Adapting a Helical Minibinder to a Bacteroidota Thioredoxin

A binder at this site must pair with charged and polar groups, which water already solvates well, while covering the nonpolar side chains beside them. The target is a thioredoxin from unclassified Bacteroidota, and the binder has 78 residues. All structures and effects on binding described here are computed, and none has been tested experimentally.

Target sequence: MKKFYAILLYLLFSGTIFTIQAQDVQQLKDKQEVSTEKVKVYYFHNERRCATCNAVEEVTRSALNEYYPEQLKAGTVTFQSLNIEEDVNEALTKELRISGQTLLIIKDGKKKDLTNDAFMYARSSPEKLMEKIHKTIGTI

Starting binder sequence: DEDYYYFYYLLYYFKNGKFEFPNSEDFEEVKKELKKLVKKMSDEQFDEVMEQMQELYEENEDNPEKARIFTYMMAHLA

Backbone model:
């Protein structure tokens, strides 16, 4: 009797498990996201790169690809890795008051600087940095 | 090699008296002088210094004040 319900529930959900699994993953990501408004993620780095600096960029890209793949494709989440020593970036770094290597998230005009968390976790606990980026985008 | 590490620690230690997160005019002068030293480093010396800052951070993860000094230094001197 309960065996029948378990099998029937499983068979009824095999198509919905595929749909639910794809929709549930998307819904879980959407649920953890408070908003899909324009989100700008900047990594400002020096021309001279160290292993941790490279890891910050790589982990940030991984987080955005994991949590916001459709928003990246649509352009509602953007990521730019920018060399602060290049003249082309001077206007932006002055506008944003960037004076050194900075991981910056801007959503709806609100800014969050994650630089210390980024350098702290990028190599030692990259999943913690990914979670921090996701949480910040969801709550900022 | 060791001299660059010792120089960083001495300069920071004298300016702050202990492991504290710098937020003063003295820190800006220290940062300015350390950037001059970093510019003189070869790429190999720079990588070694940054790897040792990472190691110092990891050795001090259970002391947030010390840990933040090393991550701050990596972010601002690299």
């Amino acid at each position: 009797m309960k065996k029948f319900y378990a099998i029937l529930l499983y068979l009824l959900f095999s198509g919905t498990i595929f749909t639910i699994q794809a929709q549930d993953v998307q819904q879980l990501k959407d649920k953890q996201e408070v908003s899909t408004e324009k989100v700008k993620v900047y990594y400002f780095h020096n021309e001279r790169r160290c292993a941790t600096c490279n890891a910050v960029e790589e982990v940030t890209r991984s987080a955005l690809n994991e949590y916001y793949p459709e928003q990246l494709k649509a352009g509602t989440v953007t990521f730019q890795s920018l060399n602060i020593e290049e003249d082309v970036n001077e206007a932006l770094t002055k506008e944003l008051r960037i004076s050194g290597q900075t991981l910056l998230i801007i959503k709806d005009g609100k800014k969050k600087d994650l630089t210390n968390d980024a350098f702290m976790y990028a190599r030692s606990s990259p999943e913690k940095l990914m979670e921090k980026i996701h949480k910040t985008i969801g709550t900022i | 090699d060791e001299d660059y590490y010792y120089f960083y620690y001495l300069l920071y230690y004298f300016k702050n008296g202990k492991f504290e997160f710098p937020n003063s005019e003295d820190f800006e002068e220290v940062k300015k002088e350390l950037k001059k030293l970093v510019k003189k480093m070869s790429d190999e010396q720079f990588d070694e210094v940054m790897e040792q800052m990472q190691e110092l951070y990891e050795e001090n993860e259970d002391n947030p004040e010390k840990a933040r000094i090393f991550t701050y230094m990596m972010a601002h001197l690299a």

In the starting model, the target's loop residue R48 forms a salt bridge with binder D43 and hydrogen bonds with the backbone of binder V38 and M41. The binder's helix 3 runs past target C50, T52, R123 and M120, while helix 4 covers target F119. Each step mutates the parent, the best design so far, and is compared with it.

Step 1. Mutating P to E at position 64 and A to Y at position 75, both in helix 4, is predicted to be severely damaging. In the parent, P64 has no steady contact, while A75 rests on target F119 and hydrogen bonds to target Q101 through its backbone. The variant has no reliable modeled placement, so neither mutation can be singled out.

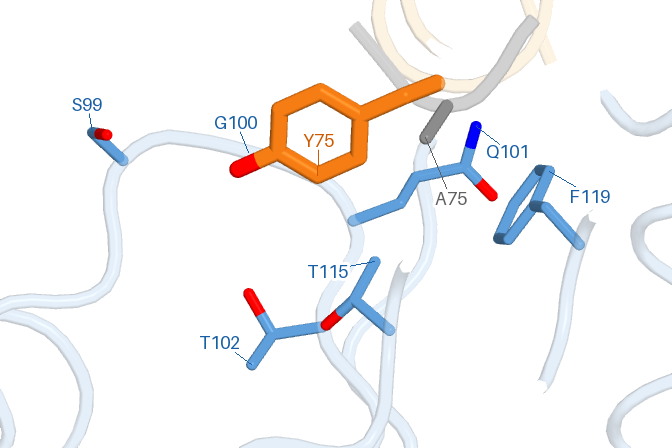
A to Y at position 75 near target Q101, T115 and F119, with the old side chain gray, the new one orange and target residues blue. The close-ups each come from a single predicted structure, whose polar contacts are dashed; the text counts only contacts that most of the models share.

Step 2. With Q to E at position 45, E to Q at position 48 and T to A at position 71, the design ranks better and becomes the parent. The first two, in helix 3, make no steady contact before or after. In helix 4, A71 packs on target F119 and M120 as threonine did, and binder R68 gains a backbone hydrogen bond to target N116. A small side chain without a hydroxyl may suit this nonpolar patch, although its contribution is not isolated.

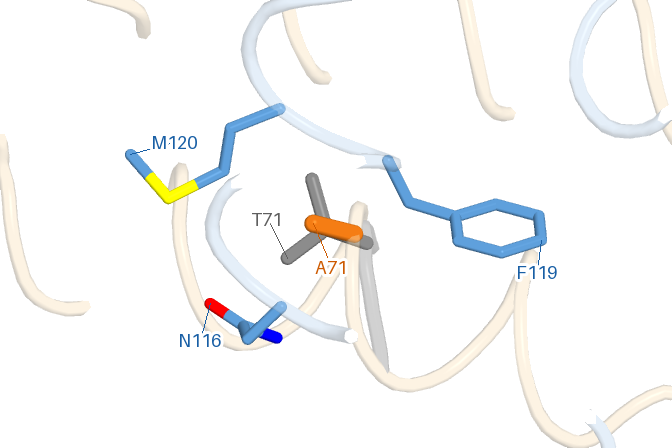
T to A at position 71 beside target N116, F119 and M120.

Step 3. Y to R at position 57 and A to Y at position 71 give a large predicted loss. Y57, in helix 3, had packed on target M120 and hydrogen bonded to its backbone, with A71 against the same methionine. The binder can no longer be placed with confidence; added charge and bulk around M120 are plausible causes.

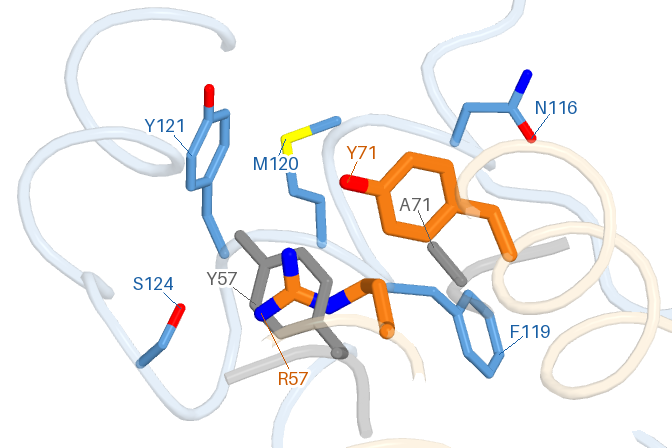
Y to R at position 57 and A to Y at position 71 near target F119, M120 and Y121.

Step 4. The combination of Y to V at position 57 and A to Y at position 75 ranks higher and is carried forward. V57 gives up the hydrogen bond to target M120 but keeps the packing. Y75 loses the bond to target Q101, spreads over target T115, N116 and F119, and hydrogen bonds to N116. Binder E58 now reaches target S124, A67 meets M120, and R68 adds another bond to N116. Broader coverage probably helps, and Y75 evidently cannot explain step 1 on its own.

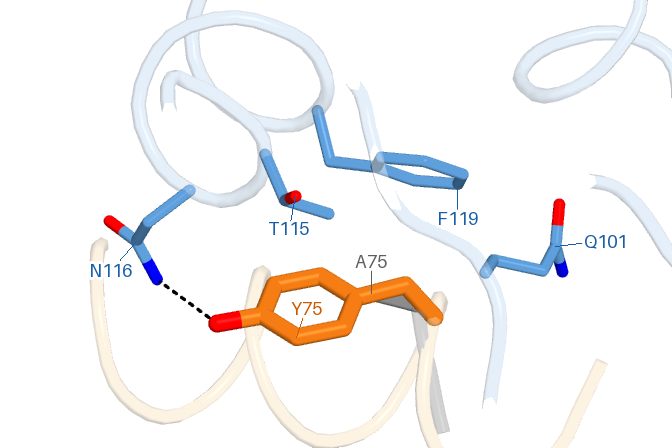
A to Y at position 75 with target Q101, T115, N116 and F119.

Step 5. K to V at position 39, F to L at position 46 and Y to F at position 72 are together expected to hurt. K39 in helix 2 and Y72 in helix 4 were marginal, but F46 in helix 3 lay against target R48 and C50, and leucine only grazes R48. The backbone bonds from binder V38 and M41 to R48 disappear, as does binder M74's packing on target F119, though binder D47 gains a salt bridge to R48. The flat ring may hold the arginine in position.

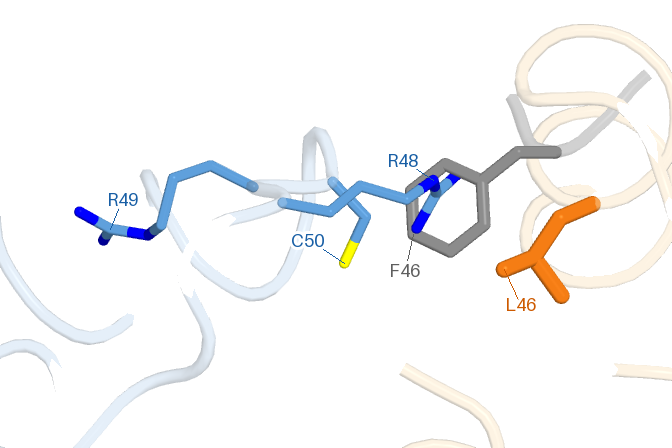
F to L at position 46 beside target R48, R49 and C50.

Step 6. A variant with K to N at position 40, F to G at position 46 and R to Y at position 68 ranks far lower. Position 40, in helix 2, stays off the interface. Glycine removes the packing at 46, and the same two backbone bonds to target R48 vanish, despite new contacts from binder D43 and D47. In helix 4, Y68 retains packing and a backbone bond but lacks arginine's side-chain bond to target N116 and salt bridge to target D117. Either region could account for the decline.

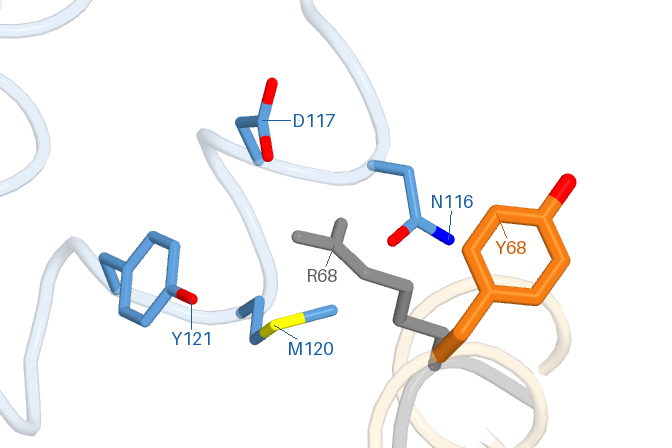
R to Y at position 68 near target N116, D117 and M120.

Step 7. Changing K to F at position 39, Y to F at position 75 and A to V at position 78 ranks worse. F39 remains peripheral. F75 keeps tyrosine's packing but, lacking the hydroxyl, makes no hydrogen bond to target N116. At the binder's C terminus, V78 loses alanine's backbone bond to target N46. These two polar losses offer a likely explanation.

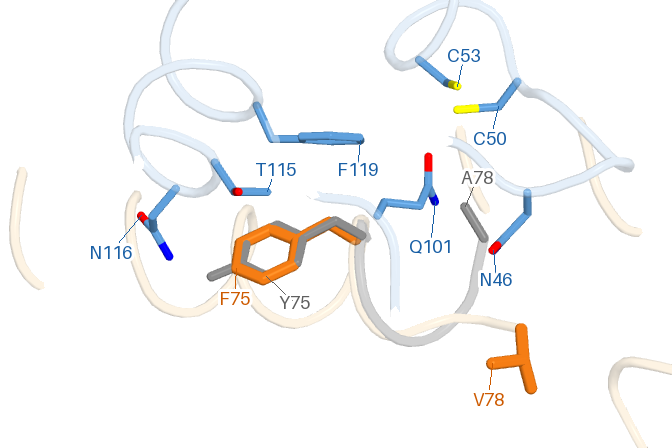
Y to F at position 75 and A to V at position 78 near target N46, Q101, N116 and F119.

Step 8. F to I at position 46, E to T at position 51 and A to I at position 71 are predicted to be highly damaging. They remove the ring on target R48 and the acid in helix 3 that pairs with target R123, while adding branched bulk against target F119 and M120. No dependable complex emerges to separate these effects.

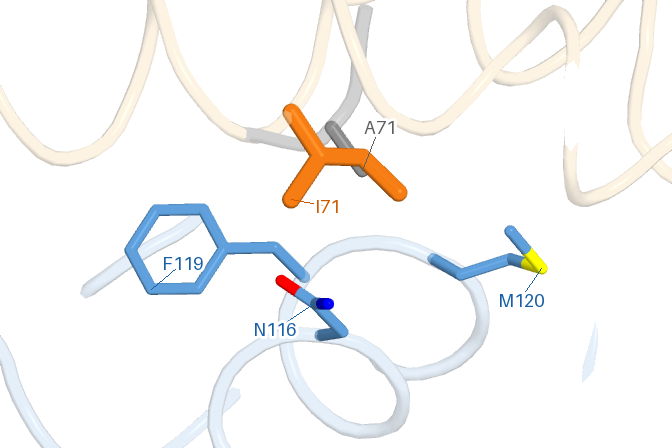
A to I at position 71 beside target N116, F119 and M120.

Step 9. S to D at position 42, Q to I at position 54 and R to A at position 68 rank much worse. The loop residue D42 gains a backbone bond to target R48, but I54 in helix 3 trades glutamine's hydrogen bond to target T52 for packing, and A68 loses all steady contact. The binder shifts, forming new contacts with target A51 and Q101 while binder E58, A67 and A71 leave target S124, M120 and F119, respectively. The replaced polar side chains may help set its orientation.

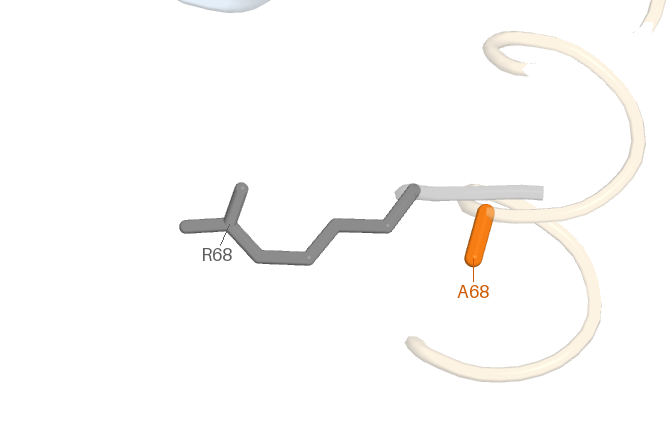
R to A at position 68, with the old binder laid onto the new pose and no target residue close enough to draw.

Step 10. K to M at position 39, E to Y at position 61 and Y to M at position 72 are predicted to be tolerated, with little change in rank, and the parent stays. All three original residues were at the fringe of the interface. Y61, in the loop after helix 3, finds no steady partner, and binder E58's packing on target S124 is lost without evident cost.

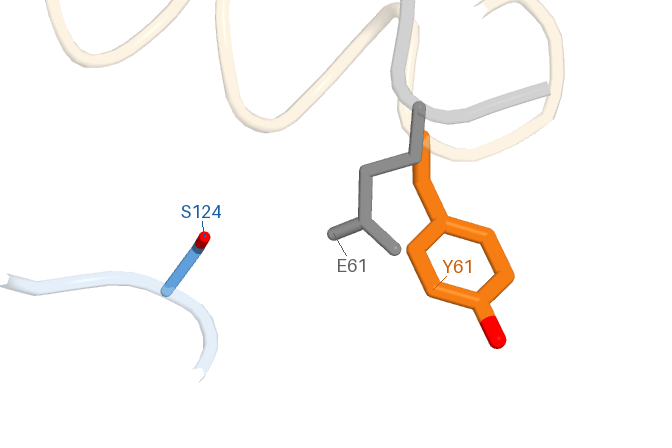
E to Y at position 61 near target S124.

Step 11. For V to P at position 38, P to L at position 64 and R to V at position 68, the predicted loss is large. Proline could distort helix 2 where its backbone binds target R48, and valine cannot reproduce arginine's polar contacts with target N116 and D117. P64 had only brushed target M120. These remain inferences because the variant's placement is uncertain.

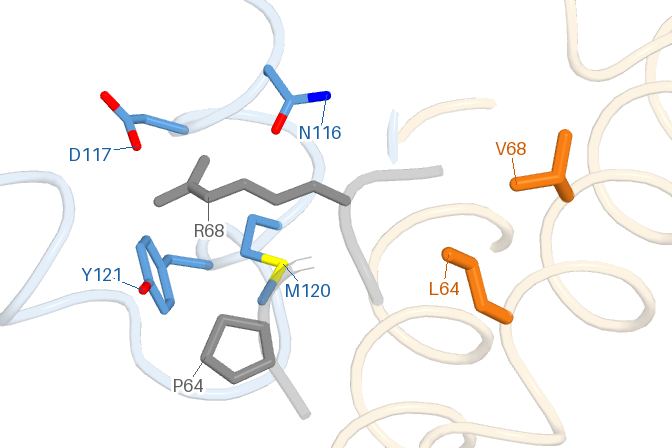
R to V at position 68 and P to L at position 64 near target N116, D117 and M120, with the variant laid onto the earlier design's pose.

Step 12. Substituting R to M at position 68 and A to I at position 71 ranks lower. M68 packs on target N116 but loses the hydrogen bonds, the salt bridge and the contact with target M120. I71 still touches target F119 and M120, yet binder Y75 stops packing on N116, perhaps because the extra bulk displaces helix 4.

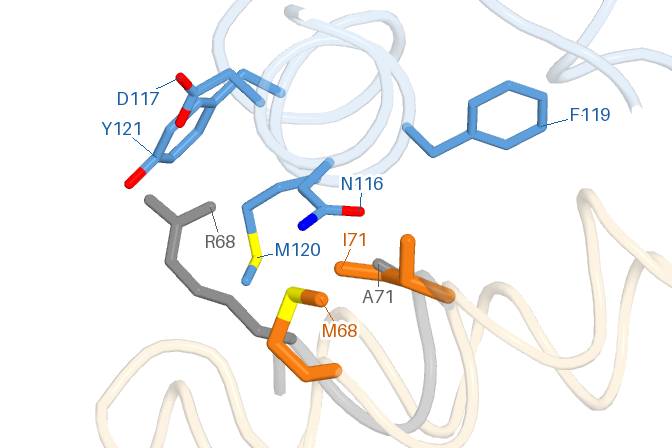
R to M at position 68 and A to I at position 71 with target N116, D117, F119 and M120.

Step 13. V to M at position 38 with Y to K at position 75 is expected to hurt considerably. M38 preserves the backbone bond to target R48. K75 reaches target T115 and F119 but abandons N116. Binder Y72 gains a backbone bond to N116, while R68 loses its side-chain bond there and A67 leaves target M120. A flexible, charged lysine is probably a poor replacement for the ring.

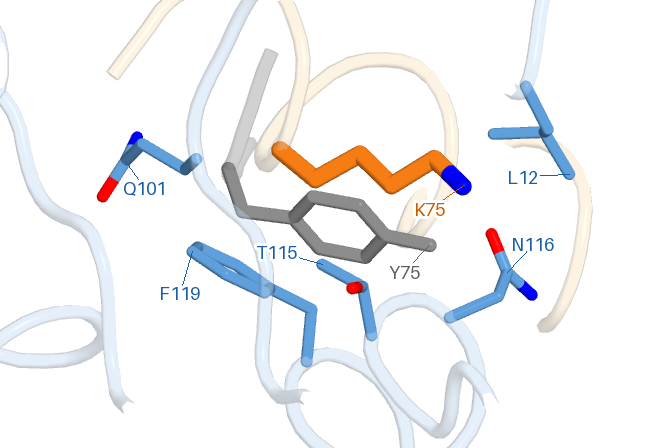
Y to K at position 75 near target T115, N116 and F119, with the old binder laid onto the new pose.

Step 14. The design with V to G at position 38, F to I at position 46 and E to A at position 58 ranks far worse. No convincing binding arrangement is found. E58's contact with target S124 appeared dispensable in step 10, so suspicion falls on the region around target R48, where glycine may loosen helix 2 and isoleucine replaces the ring.

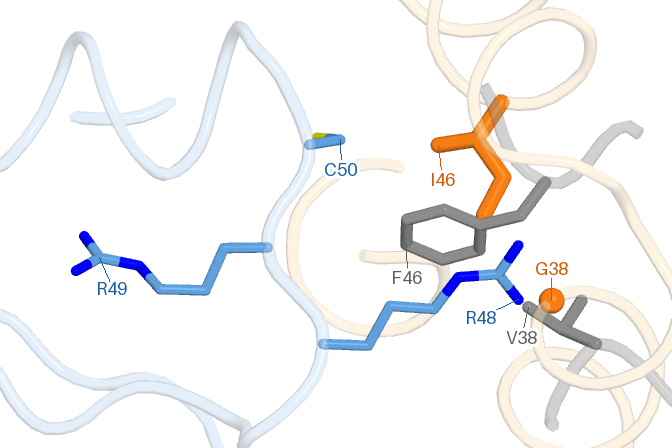
F to I at position 46 and V to G at position 38 near target R48, R49 and C50.

Step 15. A large predicted loss follows K to N at position 39 and A to M at position 67. Position 39 gives up only a glancing contact. M67, in helix 4, still packs on target M120, but binder R68 and Y75 lose side-chain bonds to target N116, and R68 no longer pairs with target D117. The longer side chain may push the helix away.

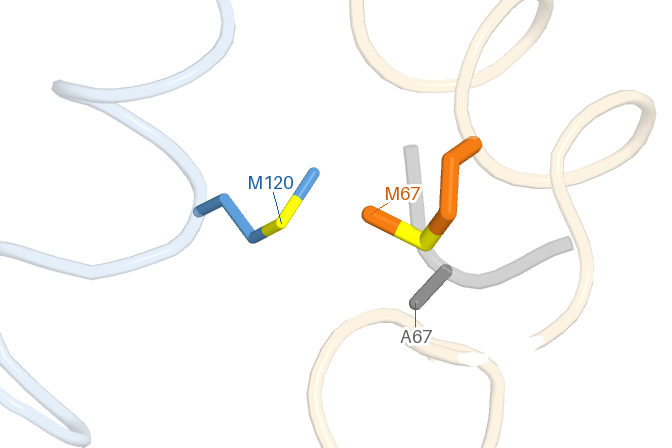
A to M at position 67 against target M120.

Step 16. E to K at position 61 and P to S at position 64 leave the ranking essentially unchanged, and neither is retained. Both new residues merely skim target M120, and their predecessors were similarly peripheral, which may explain why even a charge reversal is tolerated.

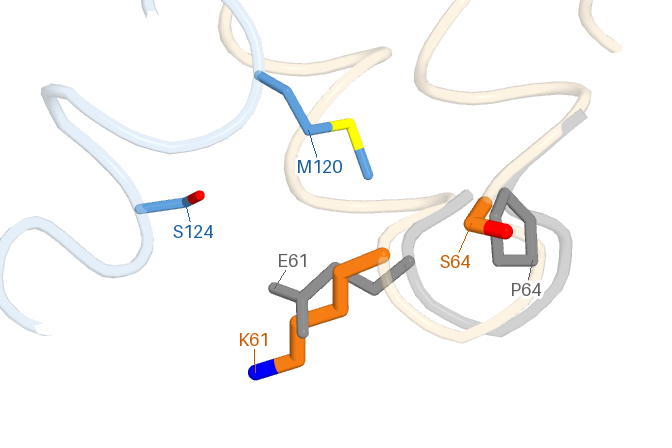
E to K at position 61 and P to S at position 64 near target M120 and S124.

Step 17. E to Y at position 61, R to K at position 68 and M to H at position 74 are predicted to be advantageous, giving a new parent. Y61 now packs on target M120 and S124, hydrogen bonding to both S124 and the M120 backbone. K68 keeps the backbone bond to target N116 and packing on M120, without the salt bridge or side-chain bond. H74, in helix 4, covers target T52 and F119 as methionine did. Binder Y75 gains packing on target Q101 and loses its bond to N116, so the side-chain bonds to N116 and D117 are not indispensable. Given step 10, Y61's engagement seems to depend on the accompanying mutations.

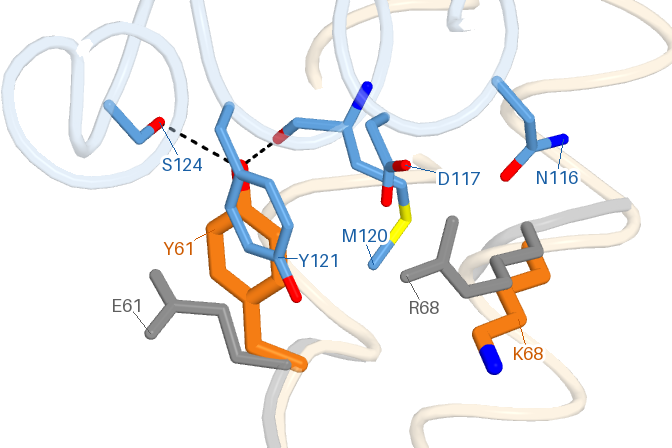
R to K at position 68 and E to Y at position 61 with target N116, D117, M120 and S124.

Step 18. F to L at position 46, E to Q at position 51 and Y to M at position 72 rank far lower. The ring that covered target R48, R49 and C50 is gone, and neutral glutamine cannot form the salt bridge to target R123. M72 was tolerated in step 10, which points toward the other two, although the complex is too uncertain to inspect.

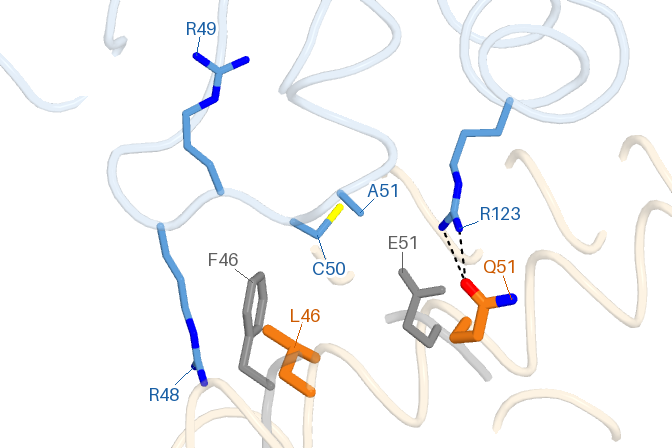
F to L at position 46 and E to Q at position 51 near target R48, C50 and R123.

The best design is that of step 17, which also carries the mutations of steps 2 and 4. It ranks far better than the start, with a confidently modeled interface.

Final binder sequence: DEDYYYFYYLLYYFKNGKFEFPNSEDFEEVKKELKKLVKKMSDEEFDQVMEQMQELVEENYDNPEKAKIFAYMHYHLA

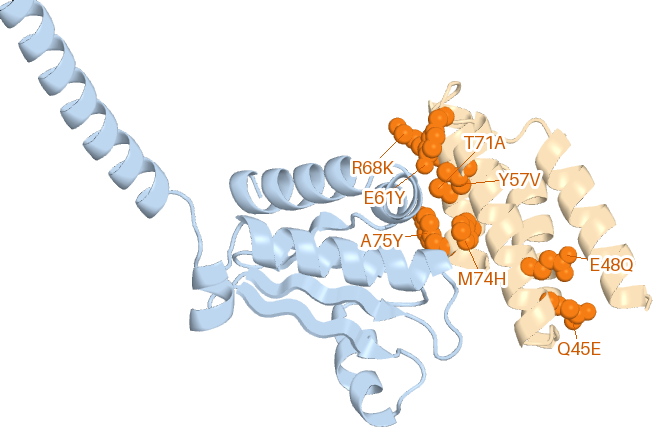
The final complex, with the target pale blue, the binder pale orange and side chains that differ from the start shown as orange spheres.

The predictions favor a binder that holds both the target's R48 loop and its surface around F119 and M120. At the loop, they favor phenylalanine at binder position 46, alongside D43 and the backbone bonds from positions 38 and 41. Binder E51 and Q54 supply an acid for target R123 and a hydrogen-bonding partner for target T52. Against target M120, the preferred binder residues are alanines at 67 and 71, valine at 57 and a long basic side chain at 68. Tyrosine at 75 covers target F119, and tyrosine at 61 reaches target S124 when accompanied by K68 and H74. The predictions disfavor losing the ring at 46 or 75, enlarging 67 or 71, and placing an uncharged residue at 68. Because mutations always came in groups, each preference is an inference from combinations.